The target was a response regulatory domain-containing protein from Actinomycetota. Its binding site spanned helices and neighbouring loops, combining exposed aromatic side chains, a glycine-rich stretch and several charged residues.

Target sequence: MALHVLVYSDDITVRRKVIQGIGTRPDSALPPLEFVEVATGPMVIERLAAAGIDLAILDGEATPFGGMGVAKQVKDEVEAPPPIVVLTGRPQDNWLASWSRAEAVVPRPIDPMRLTATVIDLLGAAAATRR

Starting minibinder, 74 residues: GFSEKEKEILREFIKLLKDPDKNKKELLSLYKNKIAVSESMKKFYKVFEKRTKSPVLQAVYFYEYYRDELDELQ

Here is the predicted structure of the unmutated complex.
Amino acid sequence: MALHVLVYSDDITVRRKVIQGIGTRPDSALPPLEFVEVATGPMVIERLAAAGIDLAILDGEATPFGGMGVAKQVKDEVEAPPPIVVLTGRPQDNWLASWSRAEAVVPRPIDPMRLTATVIDLLGAAAATRR
Amino acid sequence: GFSEKEKEILREFIKLLKDPDKNKKELLSLYKNKIAVSESMKKFYKVFEKRTKSPVLQAVYFYEYYRDELDELQ
């Protein structure tokens, strides 16, 4: 069965770079990935509340709802949220990424290798705890 | 554009926001009394108010939305 990875940004170019950078089979030890694209902050909250998402990647520079605020709102309001990766555009916002309780922070411009390694680690850790 | 008085308010806001849990009382007071009542900032307050009742989270969404303008104040 596939793992479902939510990708949030209002900018389709950002979502496309994330999806293309990771691919559907980034690690042979994991099930294939299916991506769930979301363009609005409220829909991230609604979709993560509905279960079935194994990891969420949130664009910290998304508008009007930045991904770090969305991450914090998810952690506060969603029961048993999946691991969250925040894409940050600026080092001066690292305090906010930490405050959001996201499990990982990946800086922009997006390095596909770094993002993919982060995703594999978080998805692998989640699979291990399910044993 | 923000006026010079609004810029002074926003500089204090940015300072407080760097540790929102520690500065929660002061951040809440500044946001409620100065930012949320400002005509130039008020329209974005309503957008964020509809999505969360947490004043700190409203303030964070405001910061993220205006980040480029706020950087110019620092």

The binder's fourth helix supplied most of the starting interface. Its third helix lay against target Pro42 and Phe65, while the first helix and following loop met target Trp95 and Trp99. All structures and effects described here were predicted by models, and none was tested experimentally. Each variant was made from, and compared with, the working design, meaning the best design up to that point.

## Variant 1: Lys18Trp

Lys18Trp, in the first helix, was predicted to be deleterious and was not kept. Both side chains rested against target Trp95, so the bulky indole gained no new partner. The contacts did not explain the penalty.

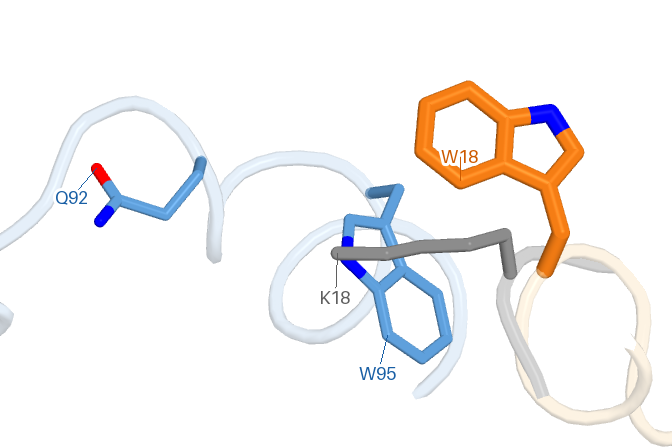
Lys18Trp beside target Gln92 and Trp95, with the old side chain gray, the new one orange and target residues blue. The close-ups each come from a single predicted structure, whose polar contacts are dashed; some don't hold up in repeat predictions, and the text doesn't count them.

## Variant 2: Leu17Ile

Leu17Ile was predicted to stabilize the complex and entered the working design. This first-helix position touched target Trp95 before and after the swap. The β-branched isoleucine may have fitted the indole more closely.

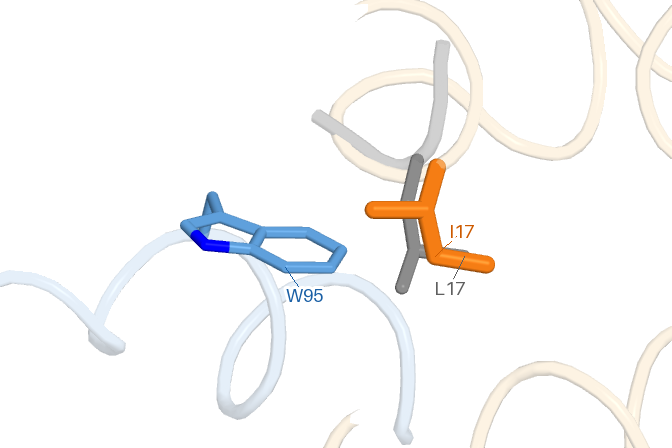
Leu17Ile with target Trp95.

## Variant 3: Arg51Val

In the third helix, Arg51Val was predicted to be neutral and was not adopted. Valine preserved the contacts with target Pro42 and Phe65 and the backbone hydrogen bond to target Gln73, suggesting that the positive charge was dispensable.

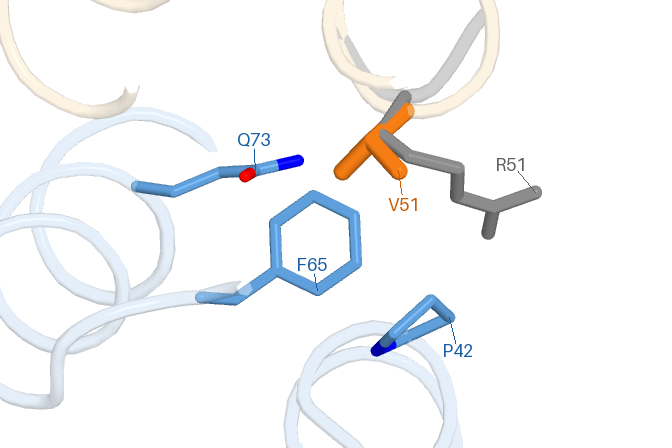
Arg51Val with target Pro42, Phe65 and Gln73.

## Variant 4: Lys18Glu

The prediction for Lys18Glu was neutral, and lysine stayed. Glutamate also lay against target Trp95, so this contact appeared indifferent to the sign of the charge.

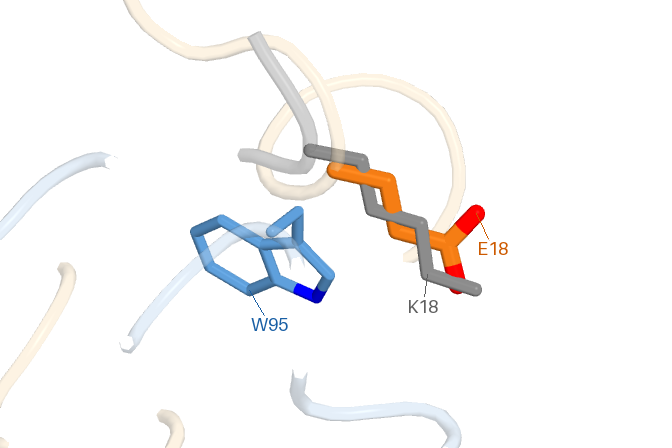
Lys18Glu beside target Trp95.

## Variant 5: Arg51Leu

Arg51Leu was predicted to leave stability unchanged and was set aside. Leucine kept arginine's contacts and added target Gly41, while binder Leu57 lost target Gly69. The gain and loss may have offset each other.

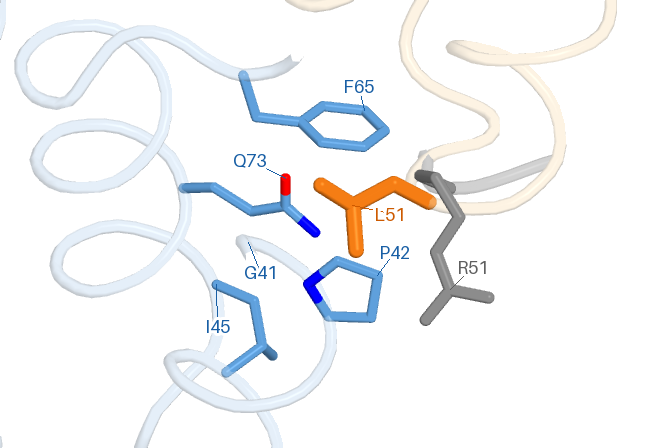
Arg51Leu among target Gly41, Pro42, Ile45, Phe65 and Gln73.

## Variant 6: Leu57Glu

Leu57Glu, in the fourth helix, was predicted to destabilize the complex strongly and was rejected. Leucine had covered target Gly69, Lys72 and Gln73. Glutamate retained only the last and brought its carboxylate near target Asp76 and Glu77, probably adding charge repulsion to the loss of nonpolar packing.

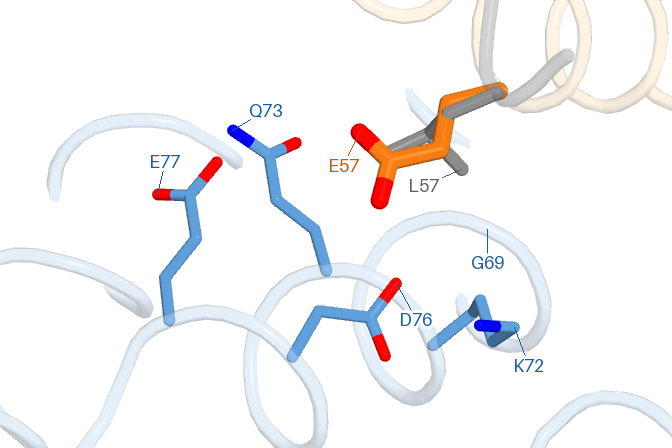
Leu57Glu with target Gly69, Lys72, Gln73, Asp76 and Glu77.

## Variant 7: Tyr61Phe

Tyr61Phe was predicted to be neutral, and tyrosine was retained. The fourth-helix ring still lay over target Phe65, Gly69 and Val70, but hydrogen bonds to target Gln73 and the Gly69 and Val70 backbone disappeared. The ring thus seemed to matter more than its hydroxyl.

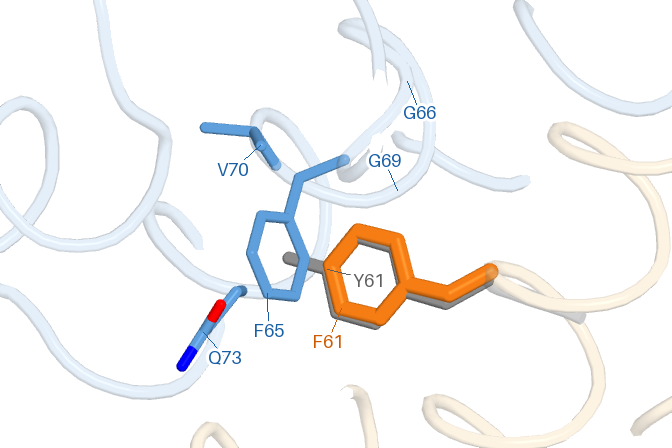
Tyr61Phe with target Phe65, Gly69, Val70 and Gln73.

## Variant 8: Tyr63Leu

The fourth-helix swap Tyr63Leu was predicted to be deleterious and was dropped. Leucine maintained contact with target Trp95 and Leu96 but could not hydrogen-bond to target Arg90 and Asp93. Binder Lys18 and Pro20 also lost target Trp95, suggesting that the larger ring helped organize the surrounding interface.

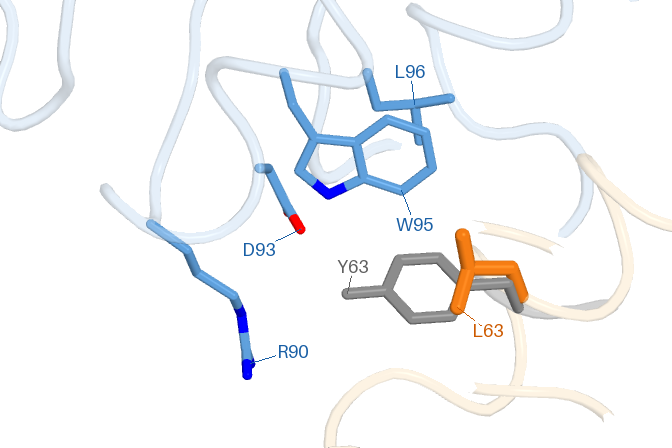
Tyr63Leu among target Arg90, Asp93, Trp95 and Leu96.

## Variant 9: Leu28Ile/Arg51Ile

Leu28Ile/Arg51Ile was predicted to be beneficial, and both swaps were carried forward. Binder Ile51 added target Gly41 and Ile45 to arginine's contacts, and binder Val47 gained target Pro64, although binder Leu57 lost target Gly69. Position 28, in the second helix, had no persistent target contact in either form. Broader nonpolar packing may have helped, but neither swap was tested alone.

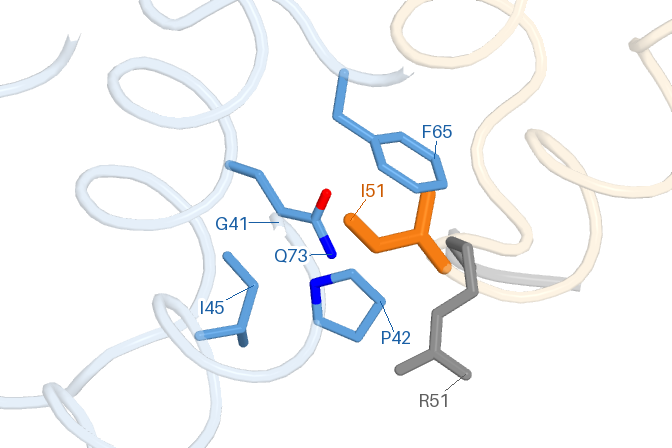
Arg51Ile with target Gly41, Pro42, Ile45, Phe65 and Gln73.

## Variant 10: Phe44Ile

Phe44Ile, in the third helix, was predicted to stabilize the complex and joined the working design. Phenylalanine had made no lasting target contact, and isoleucine only grazed target Pro64. The contacts offered little explanation, though improved packing within the binder was a possibility.

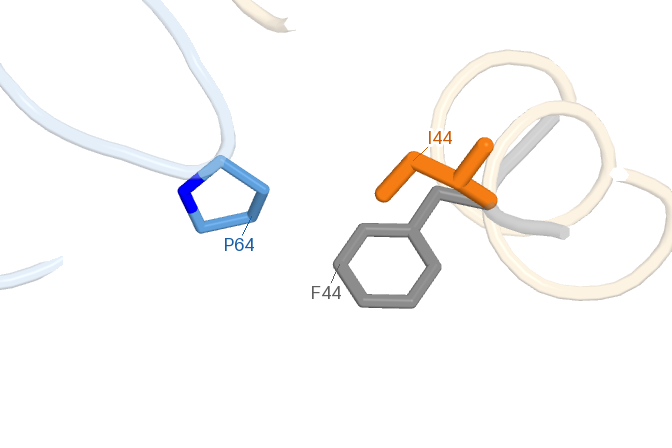
Phe44Ile near target Pro64.

## Variant 11: Ile17Trp/Pro20Trp

Together, Ile17Trp/Pro20Trp were predicted to destabilize the complex, and neither was kept. Both positions retained their partners, and binder Trp17 added target Leu96. However, binder Lys18 and Tyr63 lost target Trp95, and binder Asp21 lost its hydrogen bond to target Trp99. The two indoles may have crowded out their neighbours.

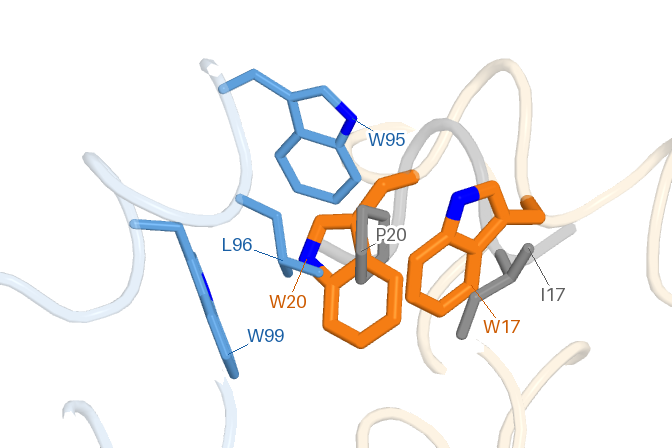
Ile17Trp/Pro20Trp with target Trp95, Leu96 and Trp99, the old binder superimposed on the new pose.

## Variant 12: Pro20Tyr/Tyr63Thr

Pro20Tyr/Tyr63Thr was predicted to be strongly deleterious and was discarded. In the binder loop, Tyr20 kept target Trp99 but lost Trp95, and binder Asp21 gave up its hydrogen bond. Binder Thr63 still touched target Trp95 and Leu96, without tyrosine's bonds to Arg90 and Asp93. Either swap could have loosened the fit around the target tryptophans.

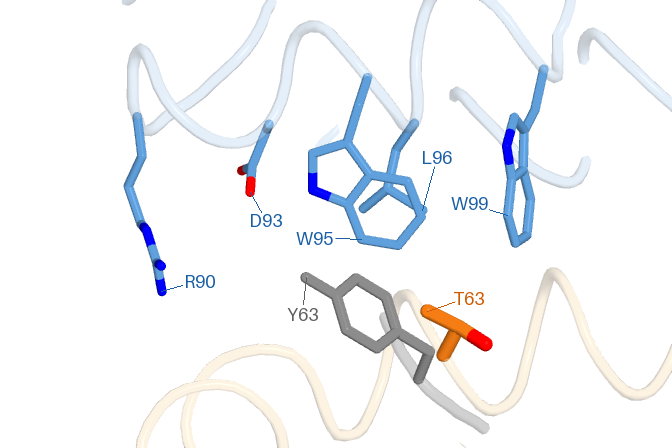
Tyr63Thr with target Arg90, Asp93, Trp95, Leu96 and Trp99.

## Variant 13: Ile51Glu

Ile51Glu had a neutral predicted effect, so isoleucine remained. Glutamate lost target Gly41, kept Pro42 and Phe65, and added packing and a hydrogen bond with target Gln73. The polar interaction may have compensated for the lost nonpolar contact.

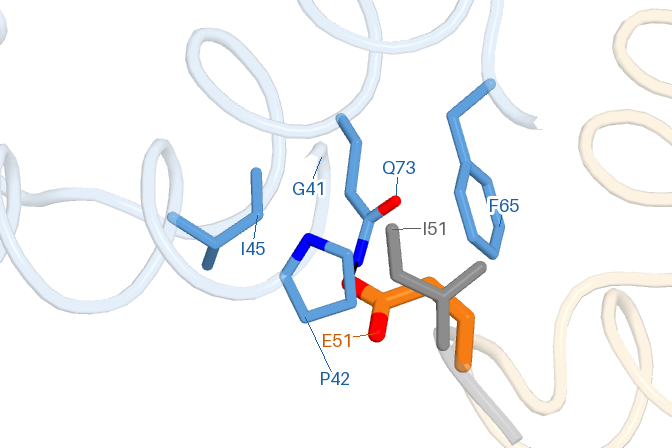
Ile51Glu with target Gly41, Pro42, Phe65 and Gln73.

## Variant 14: Ile51Gln/Glu64Gln

Ile51Gln/Glu64Gln was predicted to be neutral and was not adopted. Binder Gln51 added hydrogen bonds to target Gln73 and the Gly41 backbone. In the fourth helix, Gln64 kept its packing but exchanged a bond to the target Met68 backbone for one to Gly60. Binder Tyr63 lost both its hydrogen bonds, suggesting that they were either compensated or not essential.

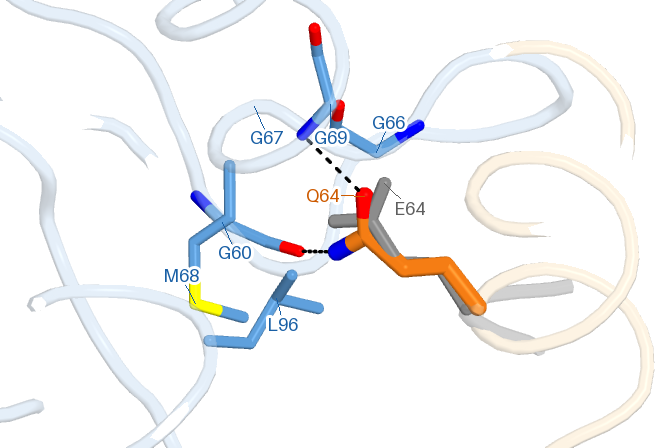
Glu64Gln among target Gly60, Gly66, Met68, Gly69 and Leu96.

## Variant 15: Thr52Ile/Leu57Ser

The pair Thr52Ile/Leu57Ser was predicted to destabilize the complex and was rejected. Binder loop position 52 traded glancing contacts with target Gln73 and Glu77 for packing against Phe65. Binder Ser57 lost leucine's hold on target Lys72 and Gln73, and binder Val47 also disengaged. The lost packing plausibly outweighed the gain, although the swaps were not separated.

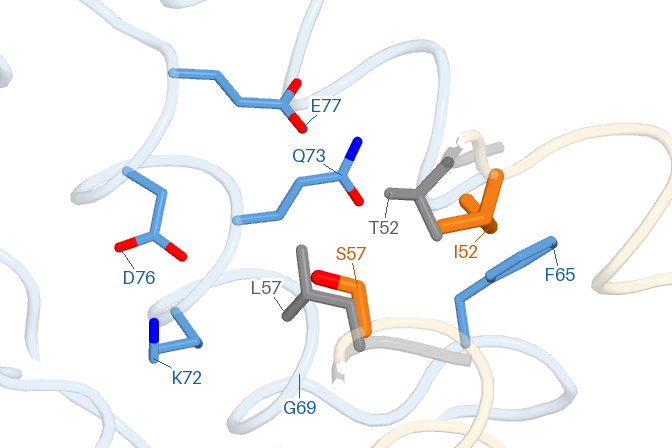
Thr52Ile/Leu57Ser with target Phe65, Lys72, Gln73 and Glu77.

## Variant 16: Lys18Phe/Arg67Asn

Lys18Phe/Arg67Asn was predicted to be severely deleterious and was not kept. Arg67, in the binder's fourth helix, had hydrogen-bonded to the target Gly60 backbone and lain against target Glu61 and Arg90, despite the latter's like charge. Neither new residue engaged the target consistently, the pose shifted, and binder positions 17 and 18 both lost target Trp95. Weakening two separate patches may have let the binder slip.

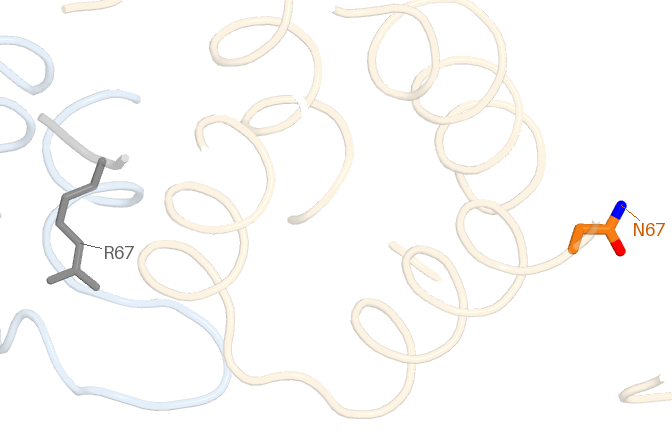
Arg67Asn, with the old binder superimposed on the new pose and no target residue near enough to draw.

## Variant 17: Tyr63Ile

Tyr63Ile was predicted to destabilize the complex greatly, and tyrosine stayed. Isoleucine sustained neither the hydrogen bonds to target Arg90 and Asp93 nor the packing against target Trp95 and Leu96. A short, β-branched side chain apparently could not match the ring's reach.

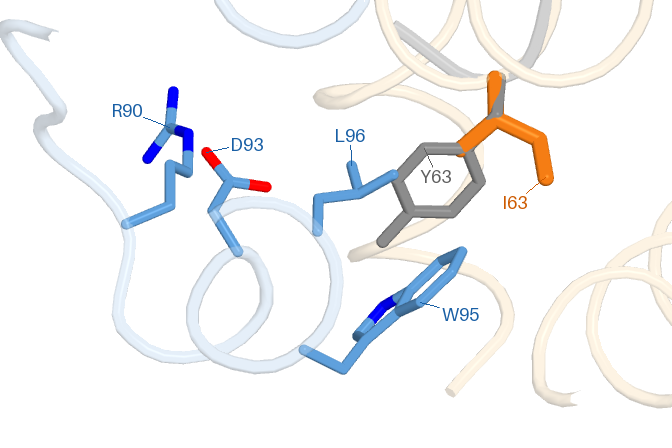
Tyr63Ile with target Arg90, Asp93, Trp95 and Leu96.

## Variant 18: Val47Asp

Val47Asp, in the third helix, was predicted to be neutral and was not carried forward. Valine had contacted target Pro64 and Phe65, whereas aspartate only brushed the latter. This packing therefore seemed to contribute little.

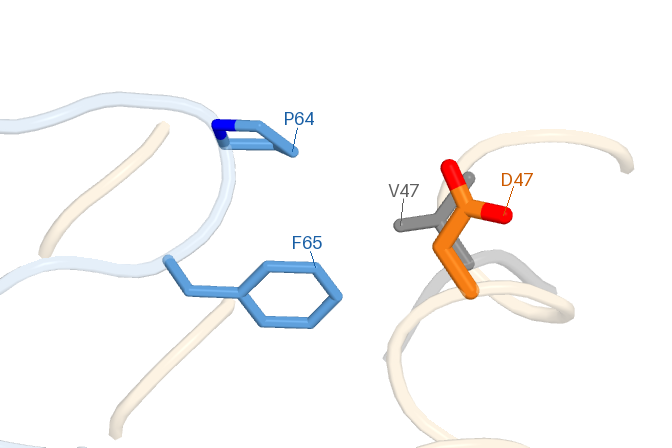
Val47Asp beside target Pro64 and Phe65.

## Final design and target preferences

The best design overall was variant 10, carrying Leu17Ile/Leu28Ile/Phe44Ile/Arg51Ile. It was predicted to form a much more stable complex than the starting design, with a confidently modelled interface.

Final sequence: GFSEKEKEILREFIKLIKDPDKNKKELISLYKNKIAVSESMKKIYKVFEKITKSPVLQAVYFYEYYRDELDELQ

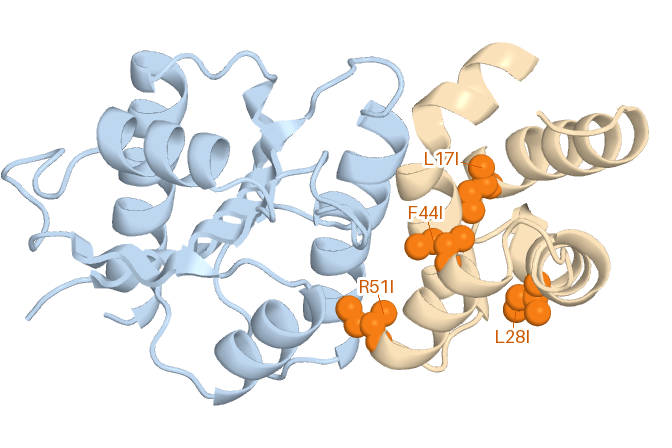
The final complex, with the target pale blue, the binder pale orange and side chains differing from the start as orange spheres.

The predictions favored an interface carried by the binder's fourth helix. Tyrosine was preferred at position 63, spanning target Arg90, Asp93, Trp95 and Leu96, and leucine at 57, against target Lys72 and Gln73. Either tyrosine or phenylalanine served at binder position 61. Binder position 64 met the target's glycine-rich backbone with glutamate or glutamine, and Arg67 appeared worth retaining, although both positions were changed only in paired swaps.

Elsewhere on the binder, the predictions favored isoleucine at 17, against target Trp95, at 44, and jointly at 28 and 51. Position 51 nevertheless accepted varied chemistry, and positions 18 and 47 tolerated acidic residues. They disfavored smaller, nonaromatic residues at 63, a carboxylate at 57 beside target Asp76 and Glu77, and every variant that added aromatic bulk at 17, 18 or 20.